# A helical minibinder against an Acinetobacter methyltransferase

The starting design is an 80-residue helical minibinder that meets its target, methylated-DNA--protein-cysteine methyltransferase from Acinetobacter, mainly through its first two helices. All structures and judgments of binding here come from computed models, and none has been checked by experiment.

Target sequence: MQVPELFEMKVSSPVGNLRLIADDEALVAICWYDDCKTPYALHVYNHSDQHNILVQAKDELAQYFNHERQSFDVPTKFLFGTDFQKQVWRALCGIALGQTTSYGALATDIDRPKAVRAVATAIAHNPLSIIVPCHRVVGKQGDLRGFAGGLKNKQYLLDLEQV

Starting binder: DDDEFEFQLEELREAQKENPFIYYINLYWFGEDALDDYEENKDKKAKEGAREALELAEESGFDDFEEFKELLKKIRKALQ

Predicted starting complex, target first:
Amino acid sequence: MQVPELFEMKVSSPVGNLRLIADDEALVAICWYDDCKTPYALHVYNHSDQHNILVQAKDELAQYFNHERQSFDVPTKFLFGTDFQKQVWRALCGIALGQTTSYGALATDIDRPKAVRAVATAIAHNPLSIIVPCHRVVGKQGDLRGFAGGLKNKQYLLDLEQV
Amino acid sequence: DDDEFEFQLEELREAQKENPFIYYINLYWFGEDALDDYEENKDKKAKEGAREALELAEESGFDDFEEFKELLKKIRKALQ
């Protein structure tokens, strides 16, 4: 099994400590530092405060949290996804800042209206939290359901995007 | 339900065809999700999913990797 070489950086944020992970071309993951689970643990992570992609991601996240940026320019790629998962994650990228959609509507948008639970599962495995905006998907009644960073942080991101 | 379980298995089979790294990650997620469902609900379908994850991990030799070993240990304990 060929394992990609990856670089990581710890970044403080209003939603907790984030772990940013990149290869030499793109950001491949954002997760919560103490909760970045085992699929990534096969890699020898090289800590780097100097890696160009990680520095760019850190700076753009800081701008996002300070209301100085509404979209991200840092290169990203989906290193870990099946074709279905990538379809879902790309659809998440279509949800504009300050807007939300439902799990059922997203399933309909990708022409899979009967796969709402499978869509929800793929959303939960989003490798690029915040930048791929899974926090913008809520229950049909506005209920938050779930979020990798916890529901308090999901609400924080939604509130941030309303201002 | 039966449709969601079969869909998840089809996704695993597609990942297996693509490469072992994608298969490893998606099998780990499948096992983790099945364990969480079983621990929350104790339903028969979640139990079957957790058992399937064990079998697939052993067939693939993934049970030799430390992080997968920890997941499988939790699954075996939960299925007792």
């Amino acid at each position: 099994m060929q394992v990609p070489e990856l670089f990581e950086m710890k970044v403080s944020s209003p939603v907790g400590n984030l772990r940013l992970i990149a290869d030499d071309e793109a950001l491949v993951a954002i997760c919560w530092y103490d909760d970045c689970k085992t699929p990534y643990a096969l890699h020898v992570y090289n800590h780097s405060d100097q890696h160009n992609i990680l520095v760019q991601a850190k700076d753009e996240l800081a701008q996002y949290f300070n209301h100085e940026r509404q979209s991200f320019d840092v290169p990203t790629k989906f290193l870990f996804g099946t074709d279905f998962q990538k379809q879902v994650w790309r659809a998440l990228c279509g949800i504009a800042l300050g807007q939300t959609t439902s799990y059922g509507a997203l399933a309909t948008d990708i022409d899979r209206p009967k796969a709402v639970r499978a869509v929800a599962t793929a959303i939960a495995h989003n490798p690029l939290s915040i930048i791929v905006p899974c926090h913008r998907v809520v229950g049909k009644q506005g209920d938050l359901r779930g979020f990798a960073g916890g529901l308090k942080n999901k609400q924080y991101l939604l509130d941030l995007e309303q201002v | 339900d039966d449709d969601e379980f079969e869909f998840q298995l089809e996704e695993l089979r597609e990942a297996q065809k693509e490469n072992p790294f994608i298969y490893y990650i998606n099998l780990y997620w499948f096992g983790e999700d099945a364990l969480d469902d079983y621990e929350e609900n104790k339903d028969k379908k979640a139990k079957e999913g957790a058992r399937e994850a064990l079998e697939l991990a052993e067939e693939s030799g993934f049970d030799d990797f430390e992080e997968f070993k920890e997941l499988l240990k939790k699954i075996r304990k939960a299925l007792q």

On binder helix 1, Glu4 and Phe7 rest against a target patch made of Phe84, Arg117 and Ala118, while Glu11 hydrogen-bonds to target Thr82. On helix 2, Phe21, Ile25 and Trp29 gather around target Phe80, and Asn26 hydrogen-bonds to target Gln85. Further along, binder Asp33 hydrogen-bonds to target His125, and binder Asp37 forms a salt bridge with target Arg117.

Each variant makes one substitution in the binder and is compared with the baseline, the best design up to that point.

## Helix 4 and the face of helix 2

Glu67→Asp, on helix 4, ranks about level with the starting design, which remains the baseline. The glutamate has no lasting contact with the target, whereas the shorter aspartate lies against target Leu42. Binder Tyr24 also reaches target His43, but these additions bring no clear advantage.

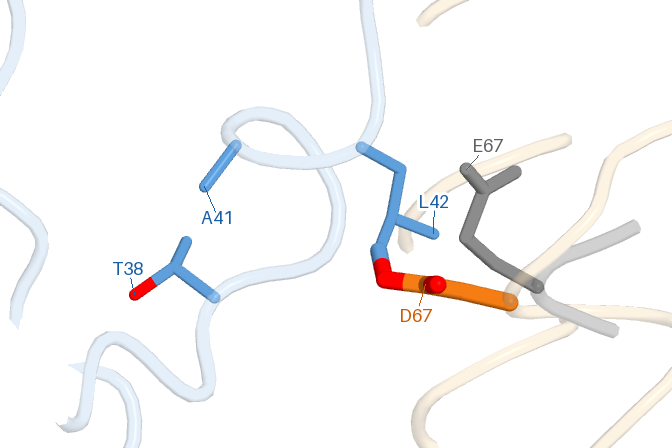
Glu67→Asp near target Thr38, Ala41 and Leu42, with the old side chain gray, the new one orange and target residues blue. Each close-up shows one of several predicted models, with close polar atoms joined by dashes; a bond that most other predictions lack is treated as absent in the text.

Ile25→Tyr, on helix 2, is predicted to diminish binding and is dropped. Isoleucine sits against target Pro39 and Phe80, a nonpolar surface suited to its compact, branched side chain. With tyrosine, the binder cannot be placed reliably. The larger ring may not fit, though no dependable structure shows this.

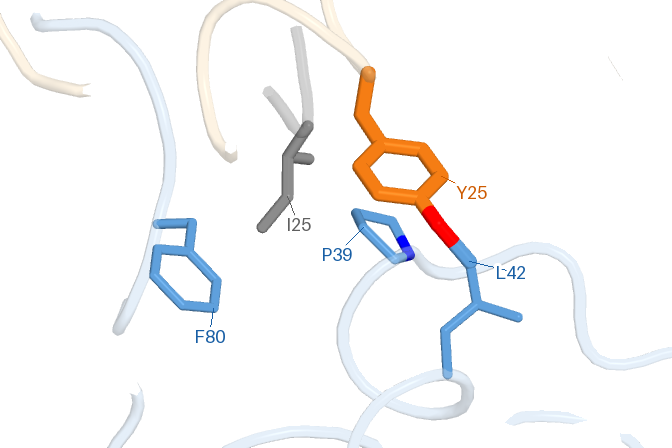
Ile25→Tyr with target Pro39, Leu42 and Phe80.

Phe21→Leu, a turn earlier on that helix, ranks better and becomes the baseline. Phenylalanine touches target Met1, Pro4 and Phe80, while leucine keeps only Met1, so the contacts do not explain the gain. Perhaps a smaller hydrophobic side chain lets the helix settle more comfortably.

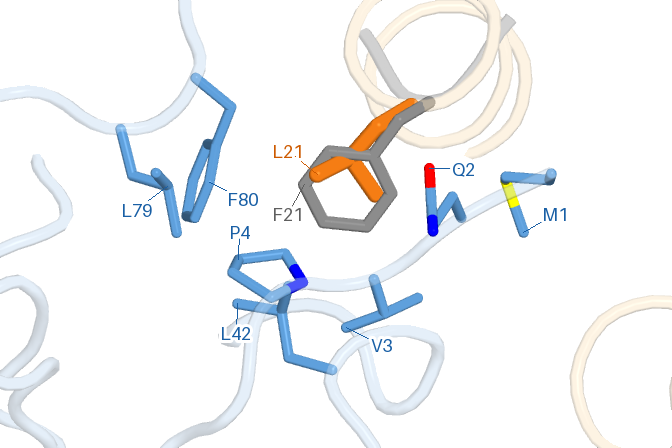
Phe21→Leu among target Met1, Pro4, Leu79, Phe80 and nearby residues.

Next door, Ile22→Ser is predicted to boost binding, and it joins Leu21 in the baseline. Isoleucine leans on target Phe80, whereas serine hydrogen-bonds to the backbone of target Gly81. Glycine has no side chain to shield its backbone, so a short hydroxyl-bearing residue can plausibly come close. Binder Leu21 also moves from target Met1 to Leu79, and binder Phe65 meets target His43, although the Asp33 bond to target His125 is lost. The benefit may owe something to this resettling.

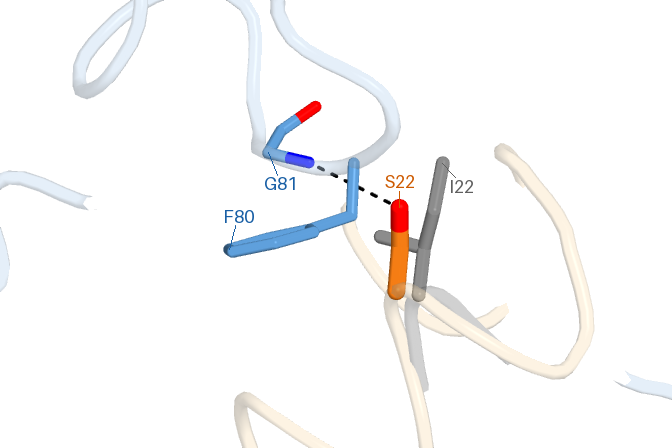
Ile22→Ser beside target Phe80 and Gly81.

## Around target Leu42 and the Phe80 loop

With Glu67→Tyr, the ranking hardly moves and the baseline stands. Binder Glu67 by now rests against target Pro39 and Leu42. Tyrosine instead touches target Lys37 and hydrogen-bonds to the backbone of Cys36, an apparently even trade.

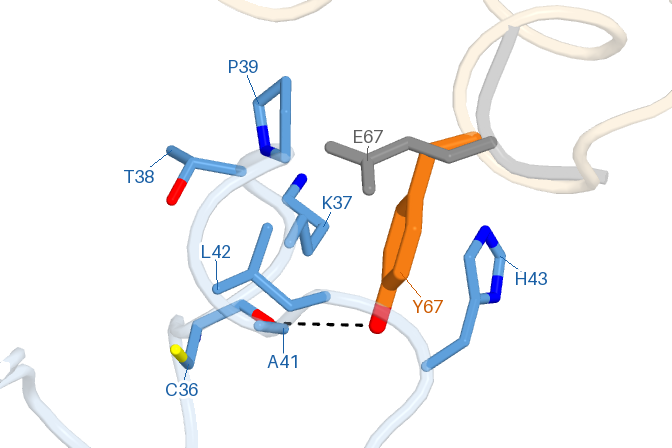
Glu67→Tyr alongside the target stretch from Cys36 to His43.

Ser22→Tyr ranks far worse, so serine stays. In place of a complex with serine bonded to the target Gly81 backbone, there is no trustworthy binding arrangement. Tyrosine also has a hydroxyl, but carries it on a bulky ring that probably cannot fit so near the loop.

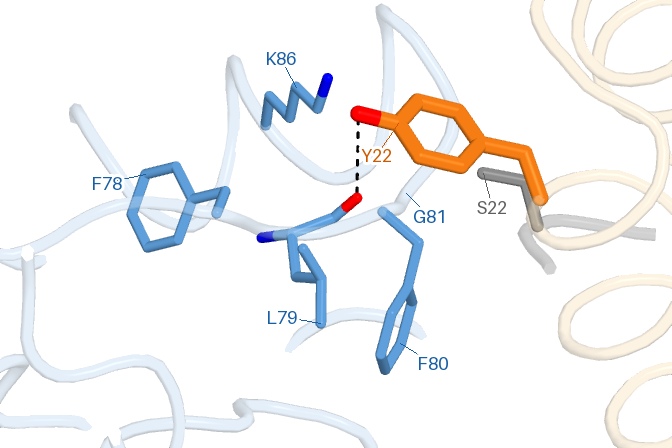
Ser22→Tyr with target Phe78, Leu79, Phe80, Gly81 and Lys86.

Glu67→Ser leaves predicted binding essentially unchanged and is not adopted. The short serine gives up target Pro39 and Leu42 without finding a stable partner, while binder Phe62 picks up target Met1. The glutamate's contacts appear dispensable.

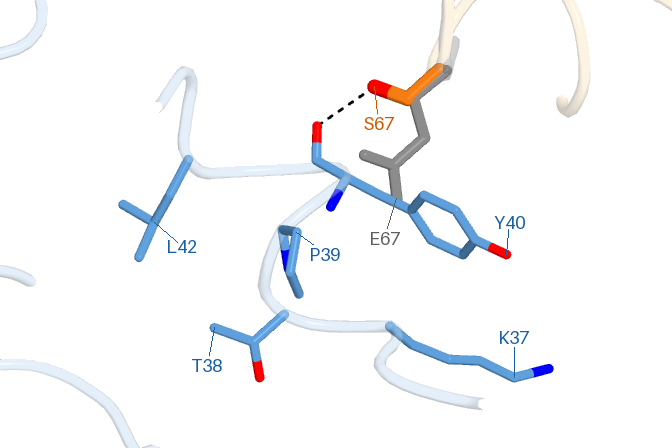
Glu67→Ser near target Lys37, Thr38, Pro39, Tyr40 and Leu42.

Leu21→Gln is predicted to diminish binding, and leucine is retained. Leucine nestles against target Leu79 and Phe80. Glutamine turns toward target Leu42 and His43, hydrogen-bonding to the histidine, and binder Tyr24 and Phe65 both leave target Met1. The new polar bond seems a poor substitute for covering the hydrophobic patch.

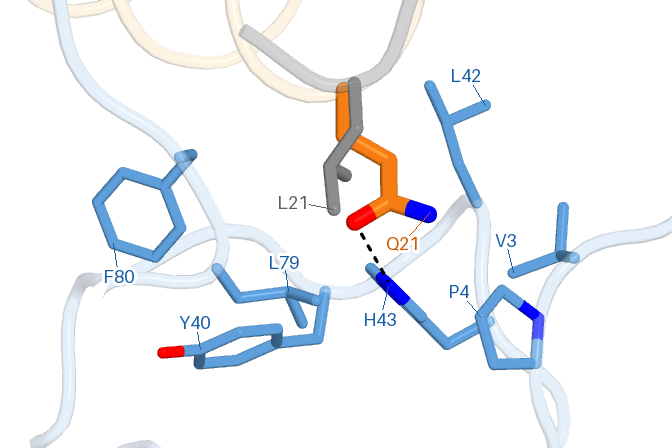
Leu21→Gln with target Leu42, His43, Leu79, Phe80 and their neighbors.

For Ser22→His, the ranking is far worse and the baseline is kept. Like serine, histidine hydrogen-bonds to the target Gly81 backbone, but its ring also presses against Phe80 and Gly81. Binder Leu21 slips from target Leu79 back to Met1, and new helix 1 contacts with target Arg112 and Thr121 do not compensate. Keeping the bond is evidently insufficient, perhaps because the ring displaces the helix.

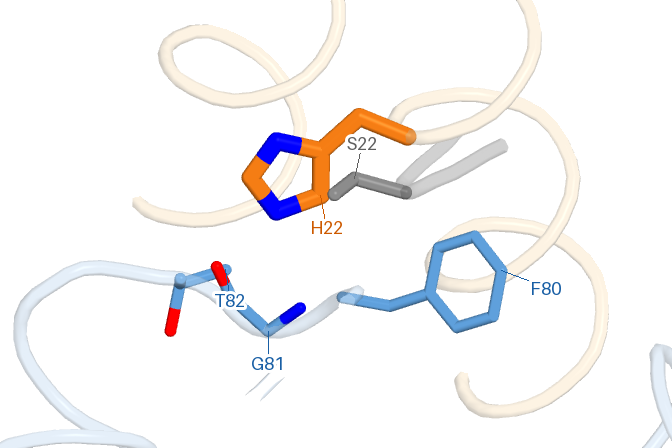
Ser22→His beside target Phe80, Gly81 and Thr82.

Glu67→Lys ranks much like the baseline, which carries on unchanged. Lysine leaves target Pro39 and Leu42 and only grazes Cys36. Since even reversing the charge makes little difference, this position is probably peripheral.

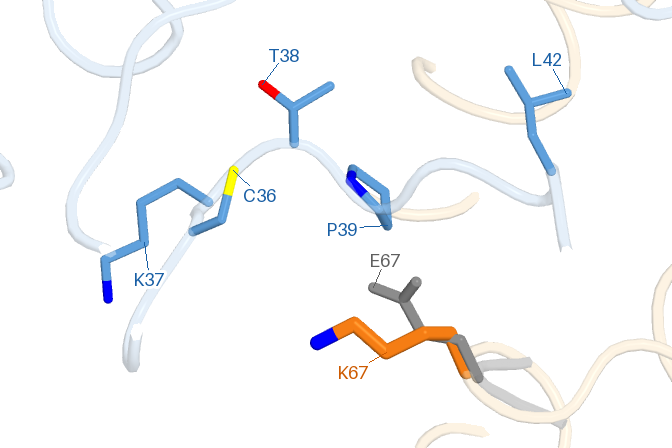
Glu67→Lys near target Cys36, Lys37, Thr38, Pro39 and Leu42.

Ser22→Asn ranks worse and is set aside. Asparagine preserves the bond to the target Gly81 backbone and adds contact with Phe80 and Gly81, while binder Phe65 loses target His43 and binder Glu67 loses target Pro39. Size is a plausible common thread at this position: isoleucine and asparagine trail serine, and the ring-bearing histidine and tyrosine trail it badly.

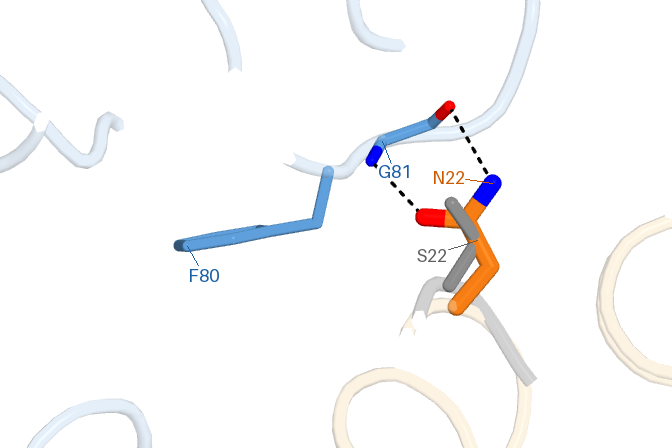
Ser22→Asn against target Phe80 and Gly81.

## The target surface near Thr82 and Gln85

Asn26→Gln, on helix 2, is predicted to diminish binding, so asparagine remains. Both amides hydrogen-bond to target Gln85, and the longer glutamine also touches target Thr82. However, binder Ser22 loses its bond to the target Gly81 backbone. One extra methylene may upset the spacing that lets both bonds form together.

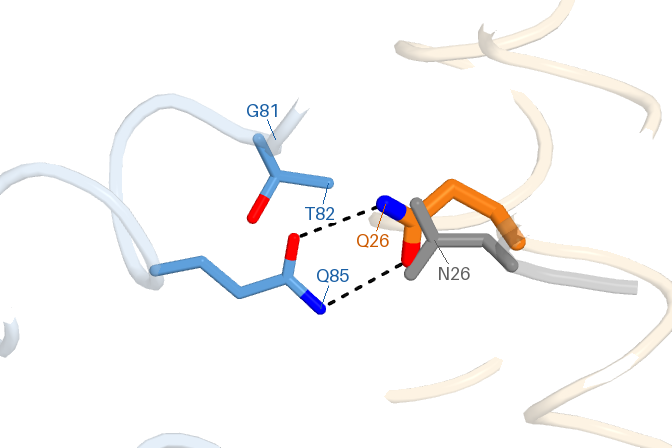
Asn26→Gln with target Gly81, Thr82 and Gln85.

On helix 1, Ala15→Leu ranks worse and is not kept. Alanine just brushes target Thr82, and leucine makes similarly faint contact with Thr82 and Gly81. Binder Phe7 loses target Ala118 and binder Pro20 loses target Met1, though the Asp33 bond to target His125 returns. The added bulk seems to shift the binder without finding a pocket to fill.

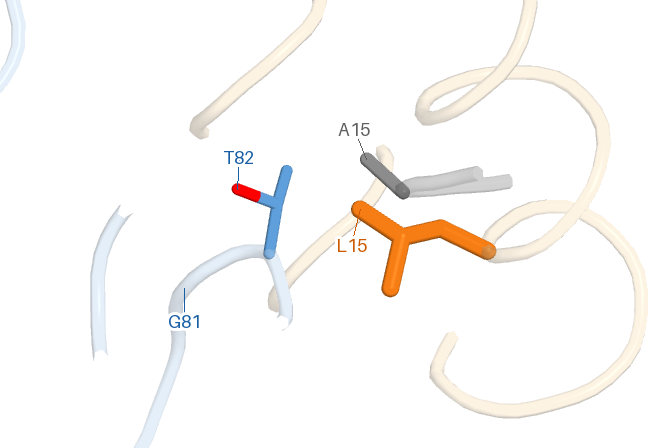
Ala15→Leu near target Gly81 and Thr82.

## The binder's N-terminus and helix 1

Asp1→Ser makes no appreciable difference to the ranking, and the baseline keeps aspartate. Neither residue holds a persistent contact with the target, as might be expected at a loose chain end.

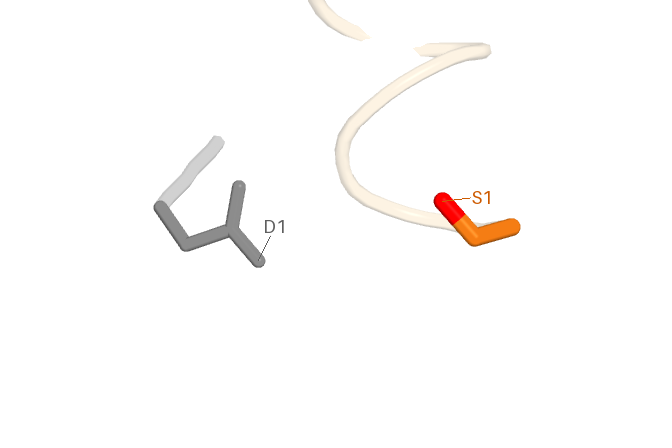
Asp1→Ser, with the old binder overlaid on the new pose and no target residue close enough to draw.

Glu11→Lys is predicted to diminish binding and goes no further. Glutamate hydrogen-bonds to target Thr82 and lies against Thr82 and Phe84, whereas lysine forms no lasting contact. Binder Ile25 also loses target Tyr40. A carboxylate can accept a hydrogen bond from threonine and lysine's charged amine cannot, which may account for the decline.

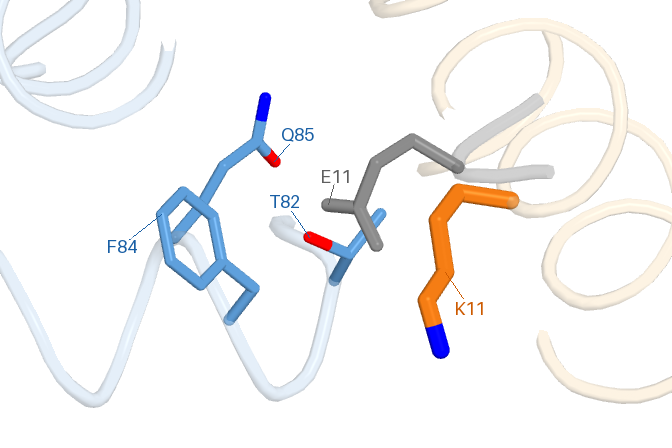
Glu11→Lys with target Thr82, Phe84 and Gln85.

Phe7→Met ranks worse, leaving phenylalanine in place. The ring rests on target Phe84 and Ala118, while methionine only skims Arg117 and Ala118. A new salt bridge from binder Asp1 to target Arg117 does not make up the difference. A broad, rigid ring probably covers this patch better than a flexible hydrophobic chain.

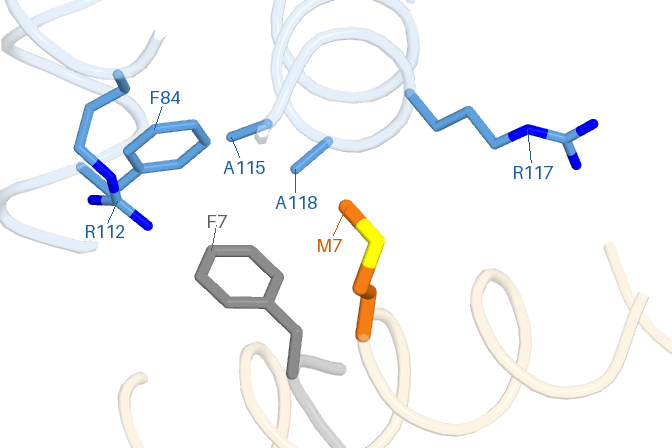
Phe7→Met among target Phe84, Arg112, Ala115, Arg117 and Ala118.

Glu4→Tyr is predicted to boost binding and enters the baseline. In the preceding baseline, glutamate lies against target Arg117 without a salt bridge. Tyrosine spans target Arg117, Ala118 and Thr121 and hydrogen-bonds to the threonine. Binder Phe7 also gains target Arg112, while binder Phe65 lets go of target His43. Tyrosine likely suits this mixed surface because its ring covers nonpolar atoms and its hydroxyl offers a polar partner.

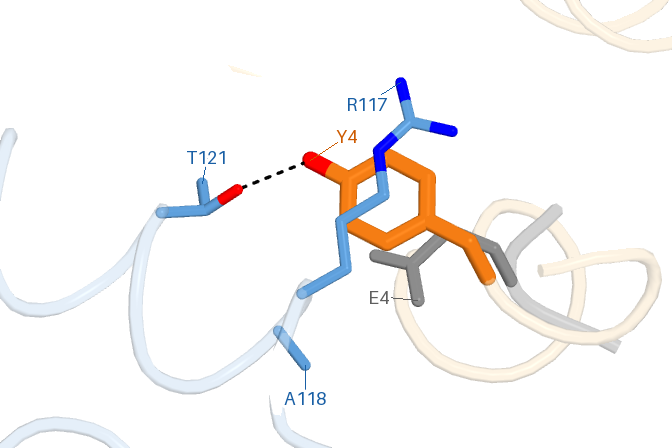
Glu4→Tyr against target Arg117, Ala118 and Thr121.

## The interface as a whole

The best design carries Glu4→Tyr/Phe21→Leu/Ile22→Ser. It ranks far better than the starting design, and its interface is modelled with confidence.

Final binder: DDDYFEFQLEELREAQKENPLSYYINLYWFGEDALDDYEENKDKKAKEGAREALELAEESGFDDFEEFKELLKKIRKALQ

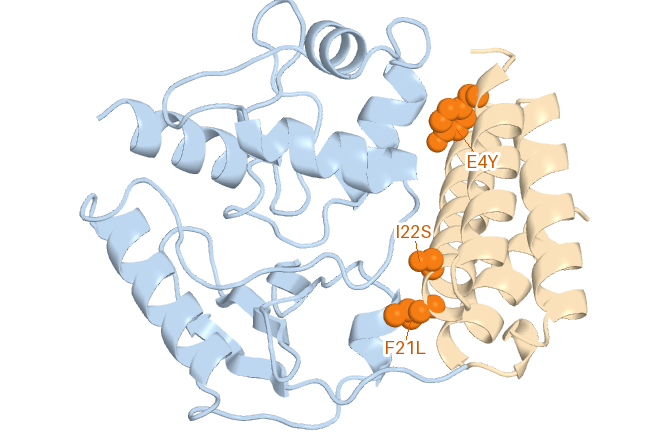
The final complex, with the target pale blue, the binder pale orange and side chains that differ from the start as orange spheres.

On binder helix 1, the predictions favor tyrosine at position 4 for target Arg117, Ala118 and Thr121, an aromatic ring at 7 against target Phe84, and a hydrogen-bond acceptor such as glutamate at 11 for target Thr82. On helix 2, they favor medium-sized aliphatic residues at 21 and 25 around target Phe80, a small serine at 22 for the target Gly81 backbone, and the short amide of asparagine at 26 for target Gln85.

Binder Tyr24, Tyr28, Trp29 and Asp37 also contact the target, but their importance is untested. So is the possible repulsion between binder Glu14 and Glu18 and target Asp83. Positions 1 and 67 tolerate every substitution tried.

The predictions argue against extra bulk at binder positions 15, 22, 25 and 26, a polar amide at 21, lysine at 11 and loss of the ring at 7. Near the target's Phe80–Thr82 loop in particular, they favor side chains small enough to leave their neighbors' contacts intact.